The target was a DUF982 domain-containing protein from the Rhizobium/Agrobacterium group.

Target sequence: MMSDVTEANEALWSAPVRVRVGYGFPETIRGPREALEYLKWRWPVREGTYYIKALKECAACLQRRLPLEKVRETFVLASIEAKMLS

Starting nanobody, numbered sequentially along the chain: DVQLVESGGGLVQPGGSLRLSCAASGRTSDIYLMGWFRQAPGKEREFIGAINYRGGKTYYAVSEKGRFTISRDNSKNTLYLQMNSLRPEDTAVYYCAALLEYYDSSGYWDRLYWGQGTLVTVSS

The predicted pose of the binder on its target:
């Protein structure tokens, strides 16, 4: 599972976000790096207000320009928008 | 668990307004987000918007550009959707949803609960 690998200095959310692509098992996304990778490579629809917002905010968060928990909420909203929350 | 009951749907003329309600009961203290979705005939369920139950901030899908307002009454655990300037394409079953989050000794848990829906018909 993609979420099983965590880098030593990676900033993580206080609570993960569980997402599901199609009929697969839910995957656990633990922080903005994993979220950005998921948005770039695994997201089912590459459009939408919160998809675009999450892309920008995850990138900004990795550059320490945004709070972790604000970015998490945007990722949750993007997941809702794309119907990926279980 | 949480139970969600929508009300306030009905027939309304184009240009009219309607206010939907969603009453939440059960484990309402664990609610993180509550929101509204709709499903028009032959279409997939569409996100309208949500409110953060911890901080009160609202979020809207781009397509609703100021016609819809989400609000709540915390003392009654009721979510509202105010719909203005209604159009025939707003005809749909409207659903309330609640995303619950909590931690226990087993770790992090989340779950999305759905109401039964309320029909809104916009027609002359």
């Amino acid at each position: 599972m993609m979420s099983d690998v965590t880098e030593a200095n990676e900033a993580l959310w206080s609570a993960p976000v569980r997402v599901r692509v199609g009929y697969g098992f839910p995957e656990t996304i633990r922080g903005p790096r994993e979220a950005l990778e998921y948005l770039k490579w695994r997201w089912p629809v590459r459009e939408g207000t919160y998809y675009i917002k999450a892309l920008k905010e995850c990138a900004a968060c990795l550059q320490r320009r945004l709070p972790l928990e604000k970015v998490r909420e945007t990722f949750v909203l993007a997941s809702i928008e794309a119907k990926m929350l279980s | 668990d949480v139970q969600l009951v929508e009300s306030g749907g009905g027939l309304v003329q184009p240009g009219g307004s309607l206010r939907l309600s969603c009453a939440a009961s059960g484990r309402t203290s664990d609610i993180y987000l509550m929101g509204w979705f709709r499903q028009a005939p032959g279409k997939e369920r569409e996100f309208i918007g949500a409110i953060n139950y911890r901080g009160g901030k609202t979020y809207y899908a781009v397509s609703e550009k100021g016609r819809f307002t989400i609000s709540r009454d915390n003392s009654k655990n009721t979510l509202y959707l105010q719909m203005n300037s209604l159009r025939p394409e707003d005809t749909a079953v409207y659903y309330c949803a609640a995303l619950l989050e909590y931690y226990d000794s087993s770790g992090y848990w989340d779950r999305l609960y759905w109401g039964q829906g309320t029909l809104v018909t916009v027609s002359s």

All structures and outcomes described here were computed predictions, and none was tested experimentally.

The first step changed the binder's tyrosine 108 to valine and leucine 112 to glutamate, both in CDR3, and the variant was predicted to bind far worse than the start. Tyr108 had rested against the target's Ala15 and Pro16 and hydrogen-bonded to Arg72 and the Pro16 backbone, whereas Leu112 had only grazed target Ser86. The variant could not be placed reliably, and neither substitution could be blamed alone.

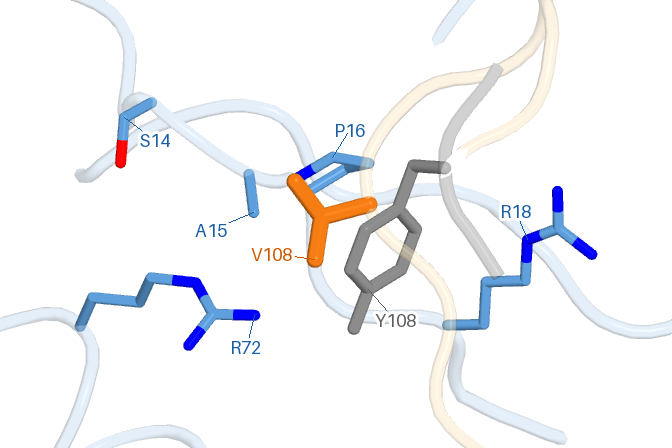
Tyrosine 108 (gray) to valine (orange), overlaid on the earlier pose, with target Ala15, Pro16 and Arg72 in blue. Throughout, dashed lines are the polar contacts of just the one model drawn; only those that persist from model to model count as bonds in the text.

Changing tyrosine 59 to phenylalanine in CDR2 also made predicted binding far worse. Tyr59 had packed against the target's helical residues Tyr50, Glu73 and Leu77 while hydrogen-bonding to Glu73. Phenylalanine lacks only the hydroxyl, which suggested that this bond mattered.

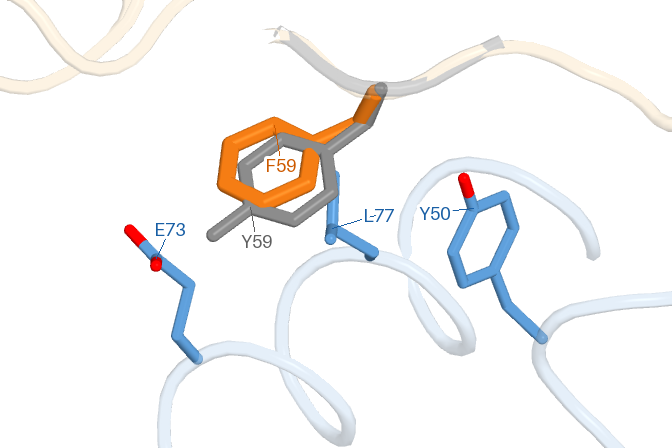
Tyrosine 59 to phenylalanine, overlaid on the earlier pose, with target Tyr50, Glu73 and Leu77.

In CDR1, tyrosine 32 to tryptophan was predicted to bind far worse than the start. Tyr32 had both leaned on target Glu73 and hydrogen-bonded to it. Tryptophan can also donate a hydrogen bond, but its larger ring probably could not reproduce that geometry.

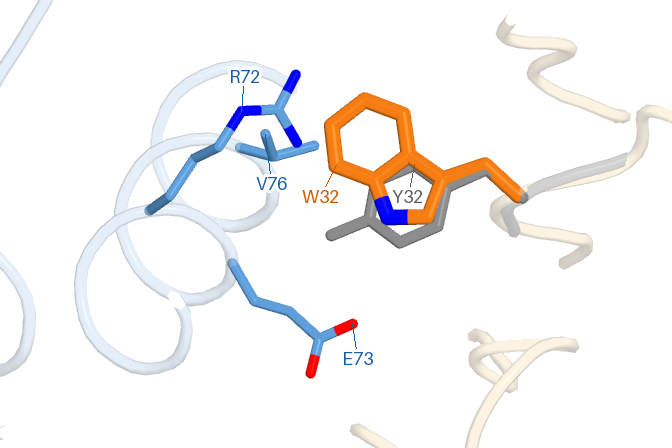
Tyrosine 32 to tryptophan, overlaid on the earlier pose, with target Arg72, Glu73 and Val76.

The next step, leucine 112 to asparagine, gave far worse predicted binding. The leucine's marginal contact with target Ser86 did not explain so large a loss. The sensitivity of this position did suggest that the first result need not have come from Val108 alone.

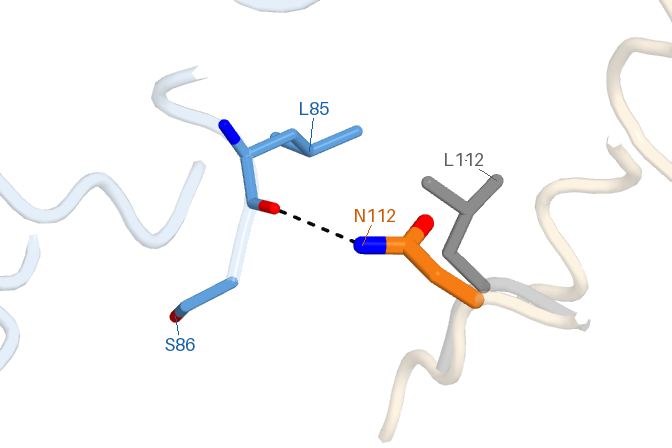
Leucine 112 to asparagine, beside target Leu85 and Ser86.

Arginine 54 to serine in CDR2, combined with tyrosine 103 to tryptophan in CDR3, was predicted to bind worse, so the start remained the running best. Arg54 had made no lasting target contact, while Tyr103 had touched target Ala15 and hydrogen-bonded to the Ser14 backbone. Disturbing these loop contacts was a possible cause, although the substitutions were not separated.

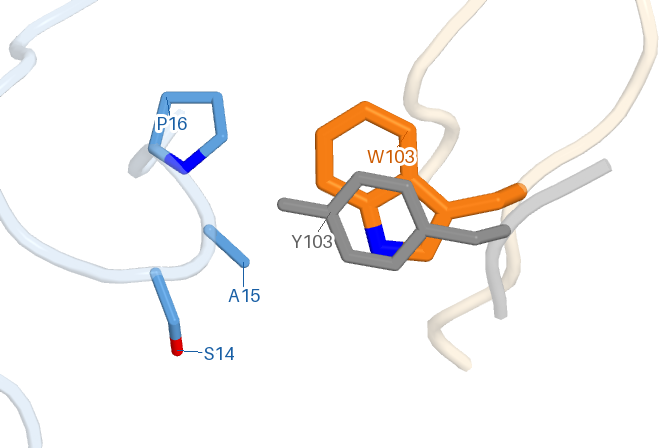
Tyrosine 103 to tryptophan, beside target Ser14, Ala15 and Pro16.

Tyrosine 108 to phenylalanine was predicted to bind better and became the running best. The ring still lay against target Ala15 and Pro16, but the hydrogen bonds to Arg72 and the Pro16 backbone disappeared. Packing therefore seemed the useful contribution here, perhaps because the hydroxyl's bonds did not repay the cost of removing it from water.

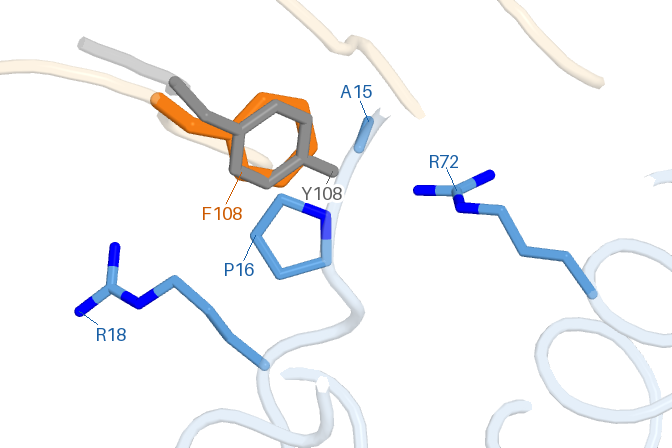
Tyrosine 108 to phenylalanine, with target Ala15, Pro16, Arg18 and Arg72.

On this Phe108 background, tyrosine 103 to tryptophan alone led to far worse predicted binding. Tyr103 had hydrogen-bonded to the backbone of target Ser14, and the variant had no dependable placement. The missing hydroxyl or the added bulk may have been poorly tolerated in this version of CDR3.

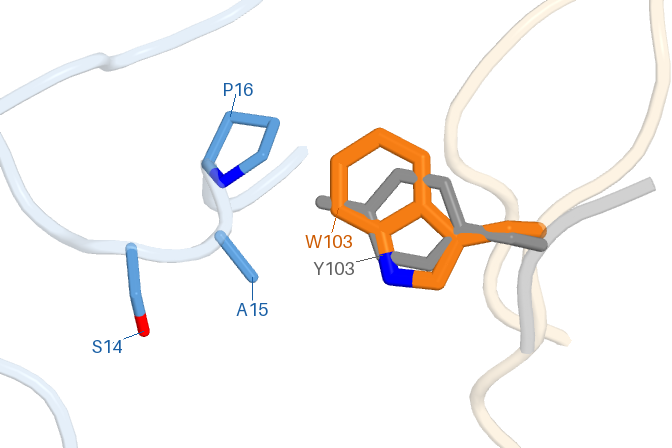
Tyrosine 103 to tryptophan, overlaid on the earlier pose, with target Ser14, Ala15 and Pro16.

With aspartate 110 to glutamine in CDR3, the design was predicted to bind better, and Gln110 was carried forward alongside Phe108. Aspartate had only brushed target Arg18 and Leu85, whereas glutamine packed against Val17 and hydrogen-bonded to the Arg18 backbone. A longer, neutral side chain apparently suited this target strand.

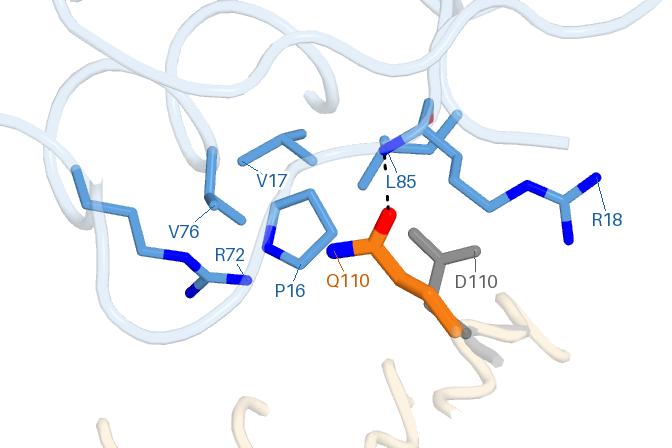
Aspartate 110 to glutamine, with target Val17, Arg18 and Leu85.

Tyrosine 59 to asparagine was predicted to bind far worse than the new running best. Asparagine is polar but was probably too short to replace the ring's contacts with target Tyr50, Glu73 and Leu77. Together with the phenylalanine result, this implied that the position needed both ring and hydroxyl.

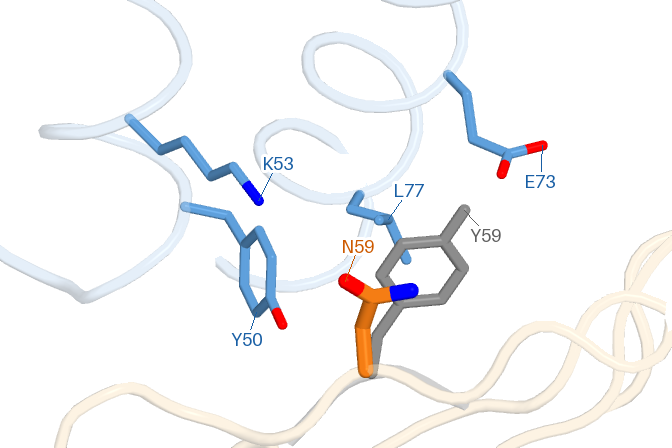
Tyrosine 59 to asparagine, overlaid on the earlier pose, with target Tyr50, Glu73 and Leu77.

Predicted binding was about the same after aspartate 30 to serine in CDR1, and the substitution was not kept. Neither residue engaged the target steadily, consistent with a position outside the interface.

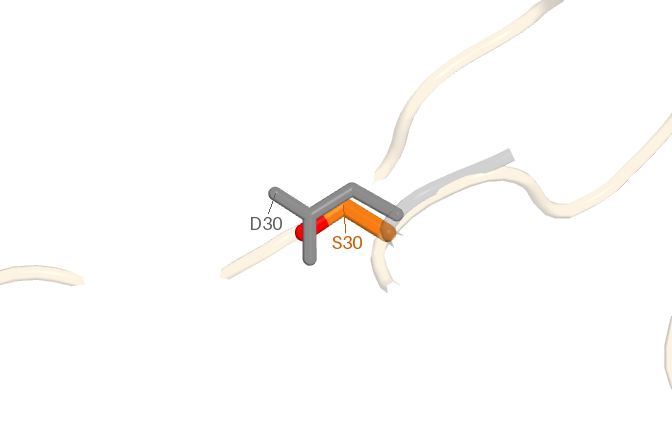
Aspartate 30 to serine, with no target residue near enough to draw.

Changing glutamine 110 to glutamate gave a variant predicted to bind worse. Glutamate retained the contacts with target Val17 and the Arg18 backbone and even added a salt bridge to Arg72, so the contacts alone did not explain the decline. Partly burying a charge may have cost more than the ion pair returned.

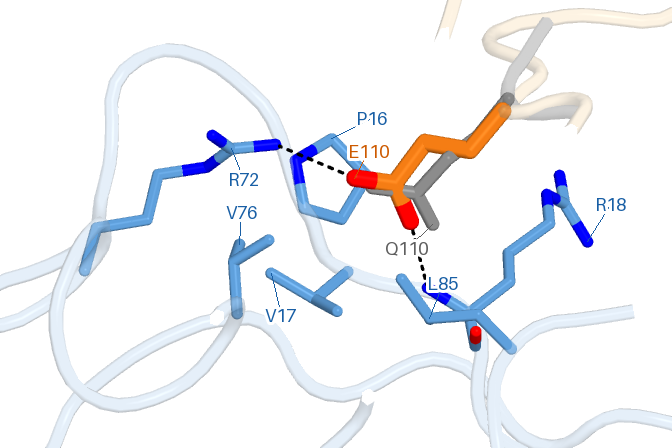
Glutamine 110 to glutamate, with target Val17, Arg18 and Arg72.

Lysine 57 to serine in CDR2 left predicted binding essentially unchanged and was not adopted. Lys57 had sat near the similarly charged target Lys70, while serine made no persistent contact. Any repulsion relieved was presumably weak.

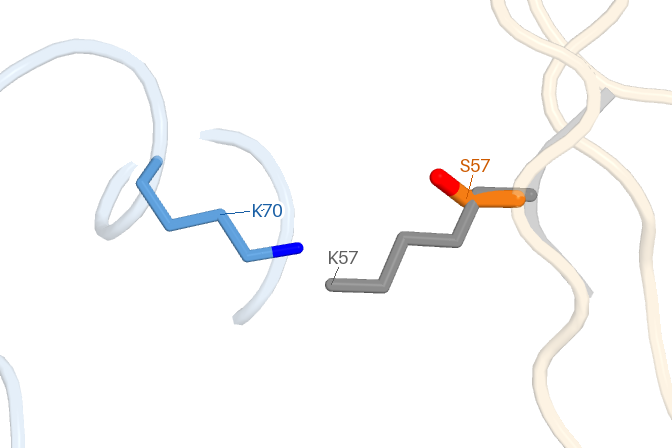
Lysine 57 to serine, near target Lys70.

Two CDR3 substitutions together, leucine 99 to methionine and glutamine 110 to tyrosine, made predicted binding far worse. Leu99 had formed a hydrophobic contact with target Leu85, and Gln110 had held the strand at Val17 and Arg18. Either replacement might have upset the fit, and no reliable complex emerged to distinguish them.

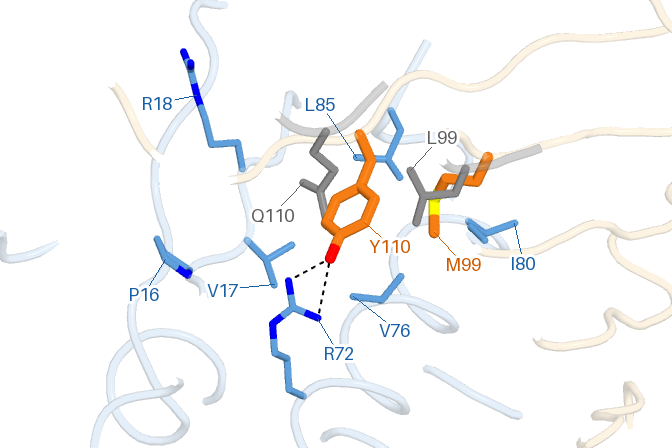
Leucine 99 to methionine and glutamine 110 to tyrosine, with target Val17, Arg18 and Leu85.

Glutamine 110 to tryptophan by itself was likewise predicted to bind far worse. The bulky ring probably could not fit where glutamine had met target Val17 and Arg18. Glutamine thus remained preferable to both the acidic and the aromatic residues tried there.

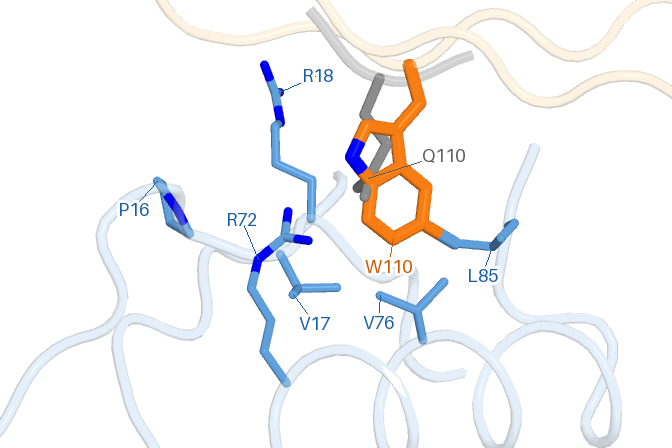
Glutamine 110 to tryptophan, with target Val17, Arg18, Arg72 and Val76.

When tyrosine 103 to tryptophan was paired with tryptophan 109 to valine in CDR3, the design was predicted to bind better and became the running best. In the preceding best design, neither Tyr103 nor Trp109 had contacted the target steadily. Now Trp103 lay against target Ala15, Val109 lightly touched Arg18, and the binder's Phe108 gained a backbone hydrogen bond to Arg18. A smaller residue at 109 may have let the loop accommodate Trp103, which had fared poorly before. However, those earlier variants also lacked Gln110, and Val109 was never tested alone, so the gain could be assigned only to the pair in this setting.

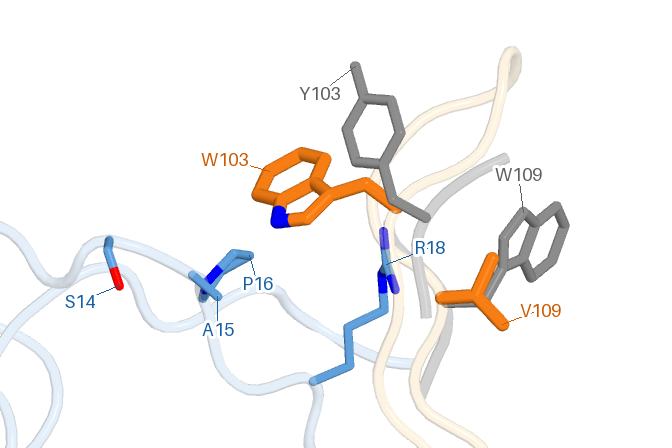
Tyrosine 103 to tryptophan and tryptophan 109 to valine, with target Ser14, Ala15, Pro16 and Arg18.

Leucine 99 to proline with phenylalanine 108 to leucine was predicted to bind far worse than that design. Leu99 had contacted target Leu85, and Phe108 had covered Ala15 and Pro16. Proline may have distorted the CDR3 backbone, or leucine may have replaced the flat ring poorly; the two effects could not be separated.

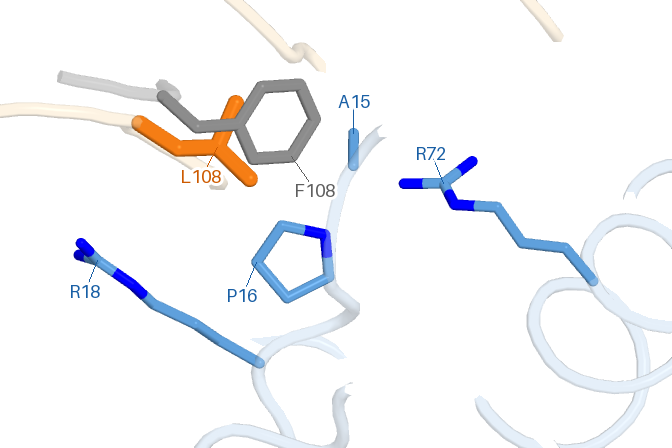
Phenylalanine 108 to leucine, with target Ala15, Pro16, Arg18 and Arg72.

Tyrosine 32 to glutamate also yielded far worse predicted binding. Tyr32 had hydrogen-bonded to target Glu73 and packed against it and Val76, whereas glutamate kept no stable contact. Loss of the tyrosine was probably compounded by repulsion from Glu73.

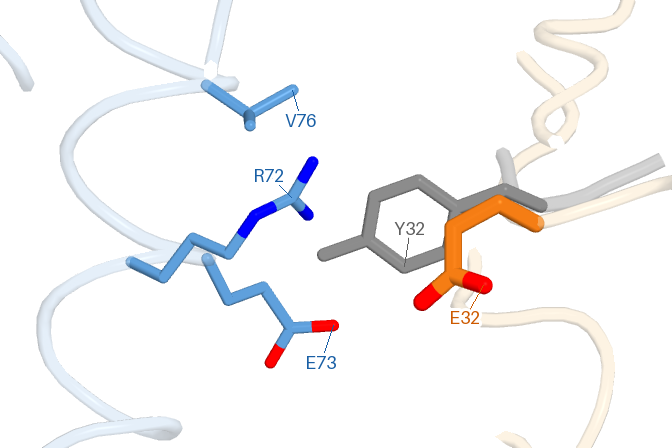
Tyrosine 32 to glutamate, with target Arg72, Glu73 and Val76.

The best design overall carried Trp103, Phe108, Val109 and Gln110. Its interface was modelled with confidence, and it was predicted to bind far better than the start.

Its sequence was: DVQLVESGGGLVQPGGSLRLSCAASGRTSDIYLMGWFRQAPGKEREFIGAINYRGGKTYYAVSEKGRFTISRDNSKNTLYLQMNSLRPEDTAVYYCAALLEYWDSSGFVQRLYWGQGTLVTVSS

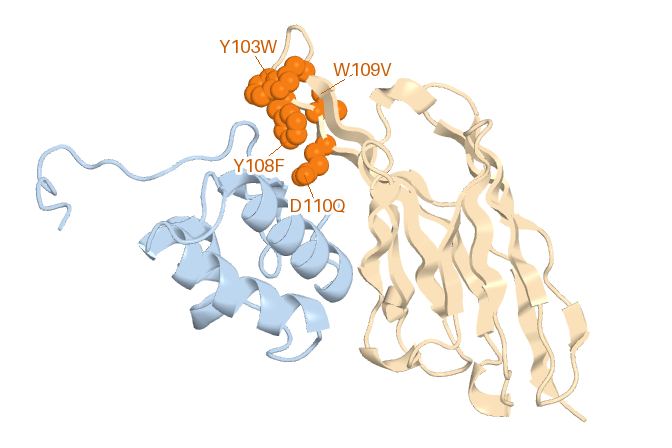
The final complex, with the target pale blue, the binder pale orange and side chains differing from the start as orange spheres.

Against this target, the predictions favored tyrosines at binder positions 32 and 59, where they packed against a helix and hydrogen-bonded to its Glu73. Along the target's Ala15 to Arg18 segment, they favored a ring without a hydroxyl at 108, neutral glutamine at 110, and tryptophan at 103 only in the company of Val109 and Gln110. Leucines 99 and 112 were best retained, although the former was never varied alone and the latter's role remained unexplained.

Other contacts persisted without being tested. The binder's Asn52 hydrogen-bonded to target Glu73, and its Glu44 and Glu101 formed salt bridges with Lys83 and Arg72, respectively. Framework residues Phe37, Phe47 and Val62 supplied hydrophobic packing around target Ile80, Tyr50 and Thr49, supported by backbone hydrogen bonds from the binder's Arg45 and Tyr60. The predictions argued against replacing either tyrosine at Glu73, placing an acidic or bulky aromatic residue at 110, and assuming that an extra polar contact would necessarily help.